# Design review: a minibinder for a bacterial acyltransferase

The target is a phospholipid/glycerol acyltransferase domain-containing protein from Betaproteobacteria. Its site combines a largely hydrophobic helical surface with neighbouring polar loops, and the binder is a 63-residue minibinder with two helices.

Target sequence: MACNSGVTLVTVPSSDKFPVQFQGSAFAQKVLRLFGWQYAFLGLPEQQGVIIGYPHTSNWDFIVMVLVKWATGLQIQFLAKDSLFHYPLFSPWLRKLGGIPIDRSSKNGVVGDMLALFAKAKNEGTYLWLALSPEGTRKFTQGWRSGFYQLAWQANVPLCAVRIDYGKKTVDFSRCLRLTGNEDADYLELAKAFEGARGFHPQQAAPIQPIKSSSSVGSTQAP

Starting binder: MFDDDDSPEERALMARVLLQLLRIAIAFYLQQNDDDDDDDEEDEEEFREMMRLFMSMLKRVLN

Initially, binder helix 1 runs across target Phe27, Trp70 and Trp93 toward Lys81. Helix 2 stretches from target Lys139 and His201 past Asn59 and Trp60 to Phe35.

All structures and mutation effects here come from a model's predictions, and none is measured. Each variant is compared with the reference, the best design up to that point.

## 1. E49W

Glu49, on binder helix 2, only grazes target Trp60. Replacing it with tryptophan is predicted to destabilize the complex severely, and the starting design remains the reference. The new ring also just brushes Trp60, so the contacts do not explain the loss.

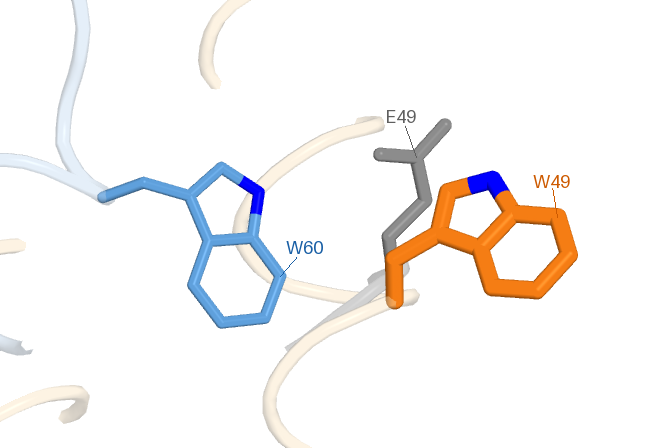
E49W beside target Trp60, with the old side chain gray, the new one orange and the target blue. Only one of the repeated predictions is pictured each time, with dashes for its possible hydrogen bonds; the text follows the consensus of the predictions, so the two can differ.

## 2. E42Q

Binder Glu42, in helix 2, forms a salt bridge with target Lys139 and lies against His201, hydrogen-bonding to it. Glutamine here is predicted to be advantageous, and E42Q enters the reference. The salt bridge goes, but Gln42 keeps the His201 contacts and adds a hydrogen bond to the backbone of target Thr57. An amide can donate hydrogen bonds as well as accept them, which may suit these loops better than a charge.

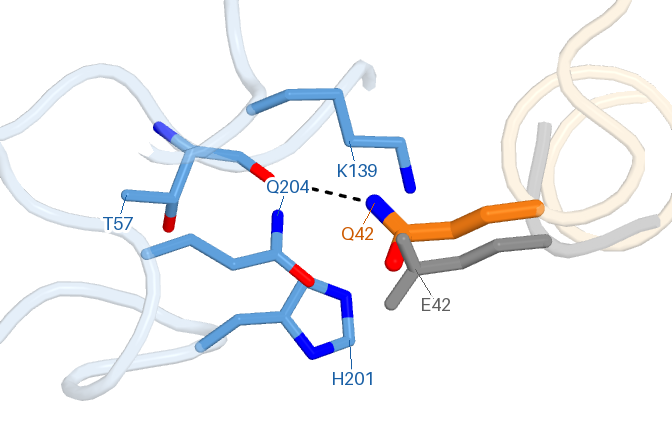
E42Q among target Thr57, Lys139, His201 and Gln204.

## 3. F28Q

Phe28, on binder helix 1, rests against target Phe62 and Phe78. The glutamine variant is superior by the score, making F28Q/E42Q the reference. Gln28 leaves those rings for target Asn59 and hydrogen-bonds to its backbone. Elsewhere, binder Ile24 trades target Trp70 for Phe62, binder Gln42 gains a hydrogen bond to target Gln204, and binder Gln32 loses its bond to target Arg138. The new backbone bond plausibly outweighs the aromatic packing, though the wider adjustments may contribute.

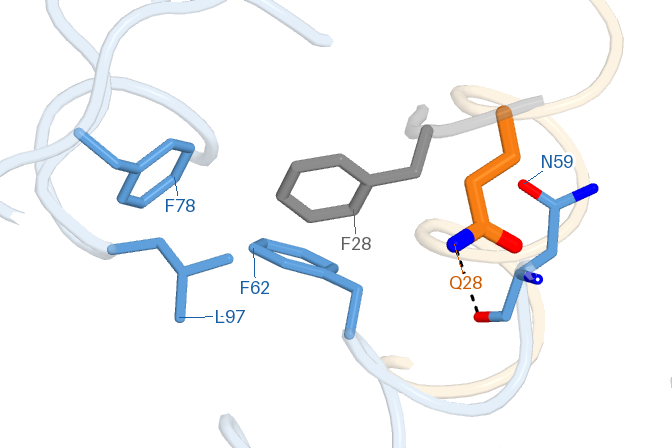
F28Q with target Asn59, Phe62, Phe78 and Leu97.

## 4. V17I

Val17 of binder helix 1 contacts target Phe27. Isoleucine is predicted to be tolerated without benefit, so the reference stands. It meets the same ring, while binder Phe54 loses touch with target Phe35. The extra carbon apparently finds nothing new to cover.

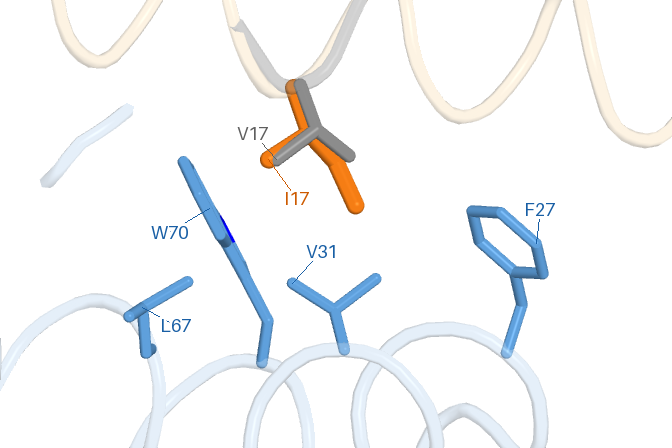
V17I near target Phe27, Val31, Leu67 and Trp70.

## 5. M14Y

Binder Met14, in helix 1, lies across target Phe27 and Val31. A tyrosine is predicted to be harmless but no better, and is not kept. It retains both partners, suggesting that a ring can cover this patch about as well as methionine.

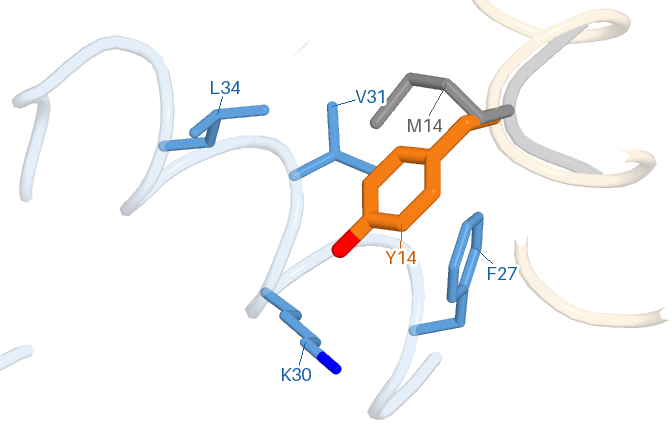
M14Y with target Phe27, Lys30, Val31 and Leu34.

## 6. M14V

The same Met14, spanning target Phe27 and Val31, now becomes valine. This variant is inferior by the score and is dropped. Val14 reaches only Phe27, although binder Val17 picks up Val31, and the salt bridge to target Lys30 passes from binder Glu10 to Asp6. Taken with the tyrosine result, this suggests that position 14 needs more reach than a short, branched side chain offers.

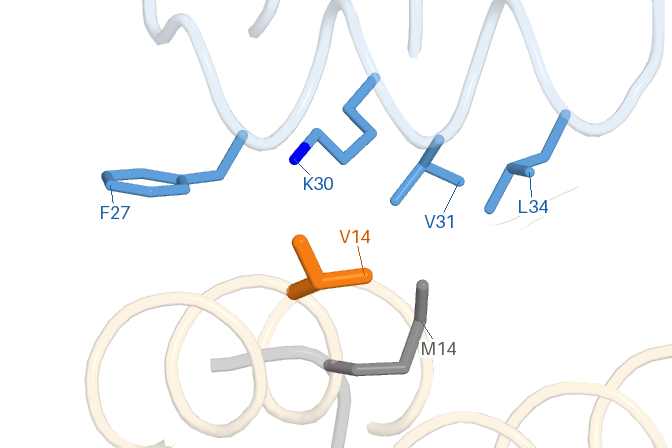
M14V with target Phe27, Lys30, Val31 and Leu34.

## 7. Q31L

At the end of binder helix 1, Gln31 touches target Lys81 and Leu84, with a backbone hydrogen bond to the lysine. Leucine is predicted to be neutral, leaving the reference unchanged. It touches both residues without the hydrogen bond, so that bond may add little.

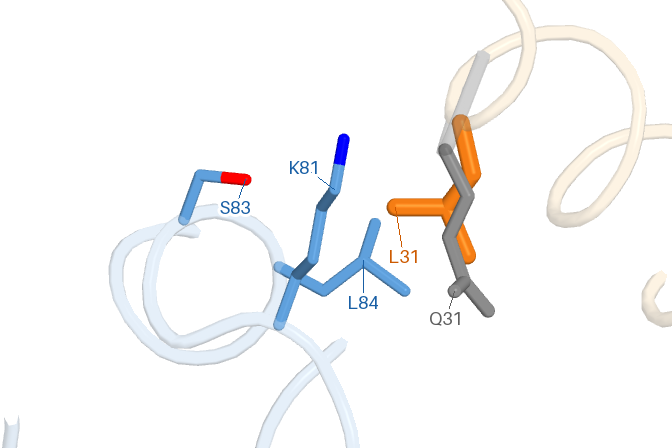
Q31L beside target Lys81, Ser83 and Leu84.

## 8. I26Y

Ile26, on binder helix 1, leans on target Phe90. The tyrosine variant is level with the reference by the score and is not adopted. Tyr26 still meets only Phe90, so its added bulk seems to go unused.

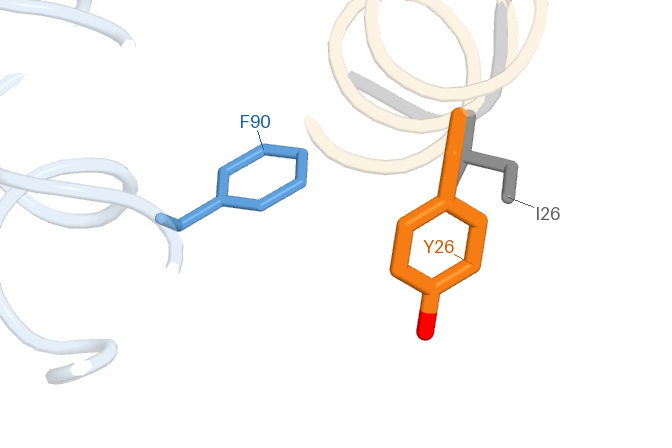
I26Y next to target Phe90.

## 9. E46G

Glu46 of binder helix 2 hydrogen-bonds to target Ser58, His201 and the Asn59 backbone, and nestles against Ser58 and Trp60. Glycine is predicted to be highly damaging, and Glu46 stays. The model can no longer place the binder reliably, so no new contacts can be read. Losing the polar network is a likely cause, and glycine's flexibility may also weaken the helix.

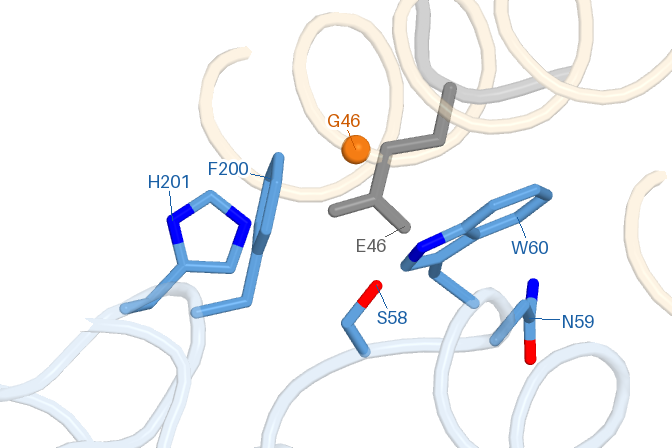
E46G with target Ser58, Asn59, Trp60, Phe200 and His201.

## 10. E10L

Early in binder helix 1, Glu10 makes a salt bridge with target Lys30. Leucine is predicted neither to stabilize nor to destabilize the complex, and the reference holds. Leu10 contacts target Phe27 instead, perhaps an even exchange of charge pairing for hydrophobic contact.

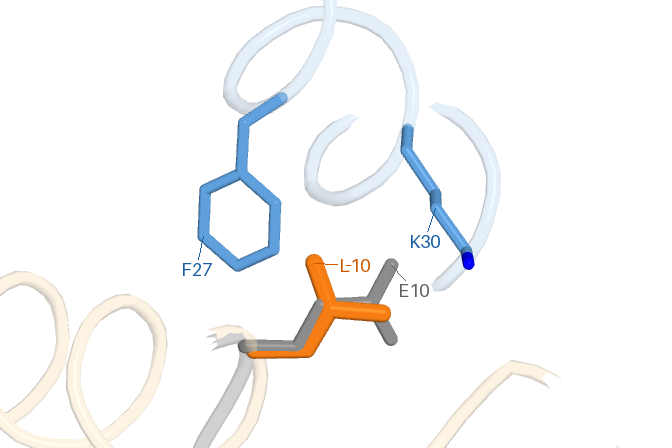
E10L near target Phe27 and Lys30.

## 11. M50I

Binder Met50, in helix 2, sits against target Asn59, Trp60 and Ile63. Isoleucine is predicted to destabilize the complex greatly and is rejected. Ile50 keeps the same partners, but binder Leu21 and Ile24 both lose target Ile63, and new hydrogen bonds elsewhere do not compensate. Branching close to the backbone may disturb how the two helices settle around Ile63, where flexible methionine can adapt.

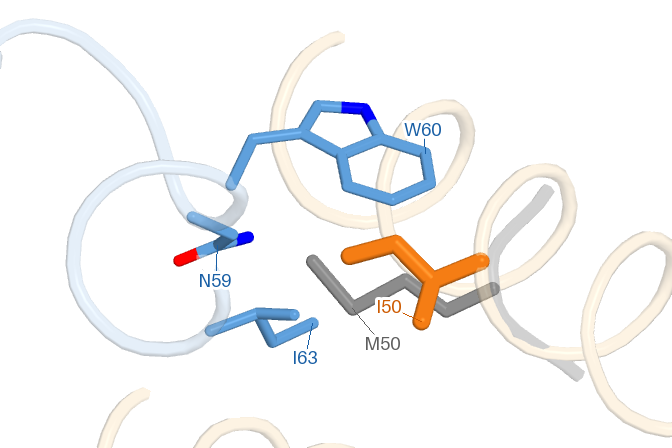
M50I among target Asn59, Trp60 and Ile63.

## 12. I26Q

Binder Ile26, the helix 1 neighbour of target Phe90, now becomes glutamine. The mutation is predicted to be tolerated, with no gain to carry forward. Gln26 has no consistent partner, while binder Glu46 and Phe47 gain contacts with target Asn59. Since tyrosine is also neutral, position 26 appears to matter little.

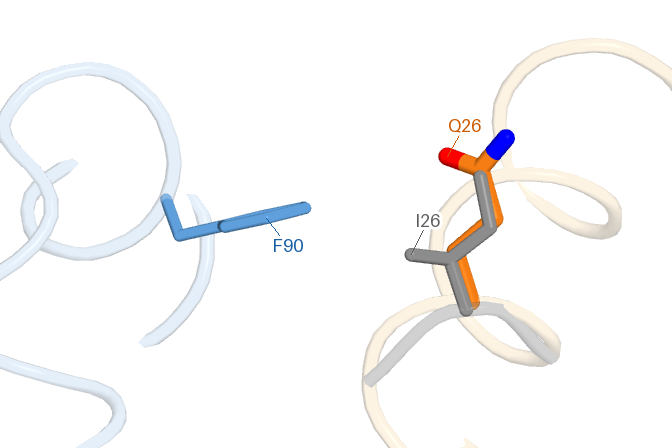
I26Q with target Phe90.

## 13. L30H

Leu30, late in binder helix 1, contacts target Leu84, Tyr87 and Phe90. Histidine is predicted to be harmless, and the reference is unchanged. His30 lets go of this cluster, while binder Gln32 and Glu46 gain hydrogen bonds to target Asn59, and binder Asp35 pairs with target Lys81. Either the leucine contributes little or these gains offset its loss.

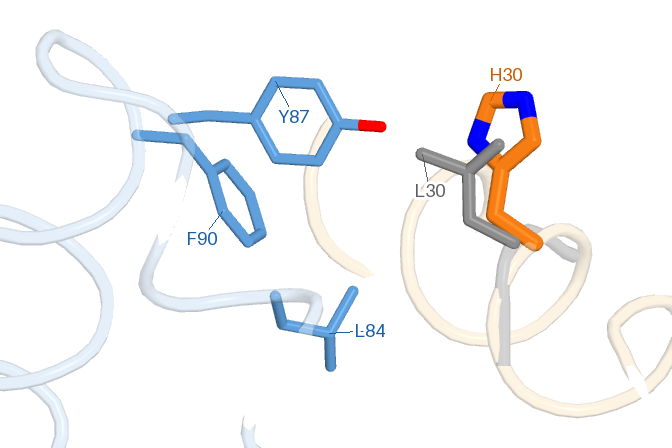
L30H with target Leu84, Tyr87 and Phe90.

## 14. N33K

In the loop between the binder's helices, Asn33 hydrogen-bonds to target Lys81. By the score, lysine is neither superior nor inferior, so it is not retained. Lys33 makes no lasting contact, but binder Asp34 bonds to target Ser83 and binder Asp35 forms a salt bridge with Lys81. The loop seems able to substitute one polar contact for another.

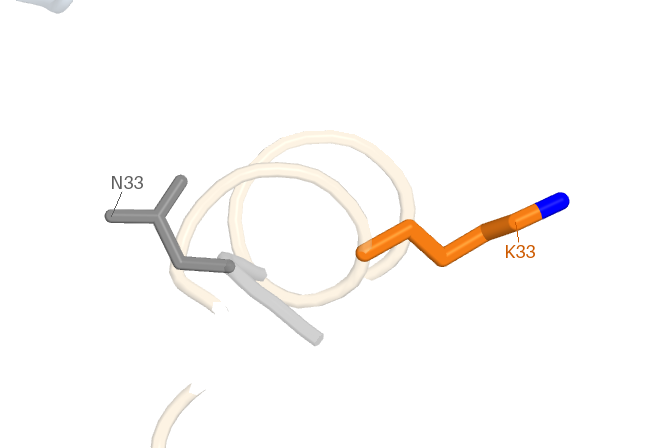
N33K, with the old binder laid onto the new pose and no target residue near enough to draw.

## 15. N33W

Tryptophan next replaces the same Asn33, the loop partner of target Lys81. It is predicted to be tolerated and does not displace the reference. Trp33 finds no regular partner, and binder Asp34 and Asp35 step in as before. Matching results from such different side chains suggest a permissive position.

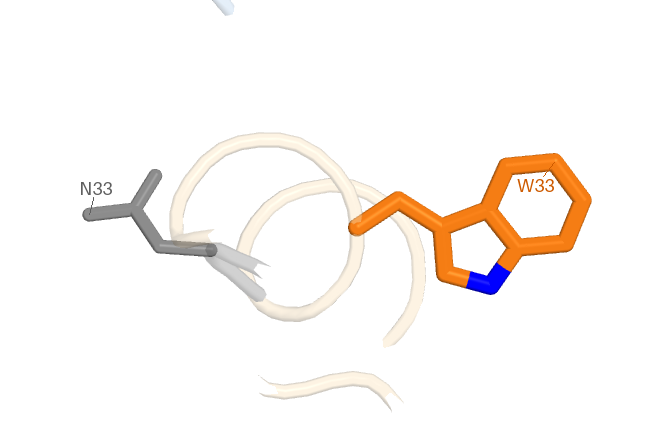
N33W, with the old binder overlaid on the new pose and no target residue in drawing range.

## 16. F2D

Phe2, in the binder's N-terminal loop, touches target Lys30. Aspartate is predicted to be neither helpful nor harmful and is left out. Asp2 does not engage the target consistently, but binder Asp5 forms a salt bridge with Lys30, possibly replacing a minor contact.

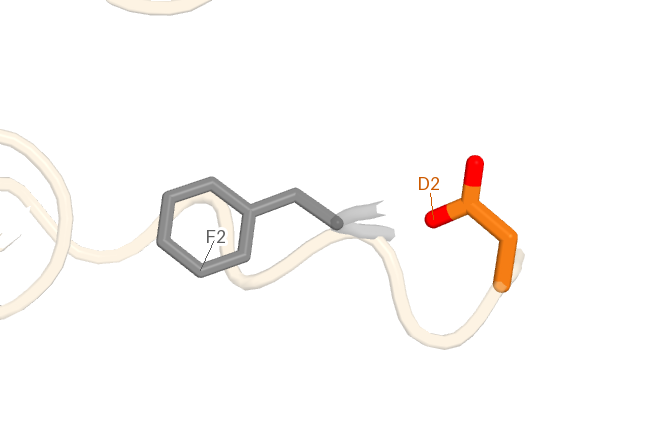
F2D, with the old binder superposed on the new pose and no target residue close enough to show.

## The final design and what the target favors

The best design is F28Q/E42Q. It is far superior to the start by the score, and its interface is predicted with confidence.

Final binder: MFDDDDSPEERALMARVLLQLLRIAIAQYLQQNDDDDDDDEQDEEEFREMMRLFMSMLKRVLN

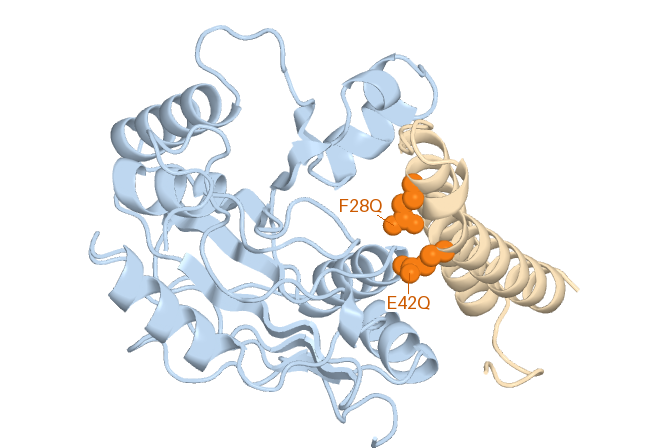
The final complex, with the target pale blue, the binder pale orange and the F28Q/E42Q side chains as orange spheres.

The predictions favor hydrogen-bonding side chains facing target Thr57 to Asn59 and His201. At binder positions 28 and 42, glutamine is preferred to the original ring and charge, in each case reaching the target's backbone. Binder Glu46 appears central to this network.

On the hydrophobic surface, they favor unbranched methionine at binder position 50, against target Trp60 and Ile63, and a long or aromatic residue at position 14, spanning target Phe27 and Val31. Binder Leu21, Ile24 and Phe54 also surround target Ile63, and binder Asp43 pairs with target Arg138, but their importance is untested.

Binder positions 2, 10, 17, 26, 30, 31 and 33 accept the mutations tried without predicted gain. The changes to avoid, on these predictions, are valine at 14 and, above all, glycine at 46, tryptophan at 49 and isoleucine at 50.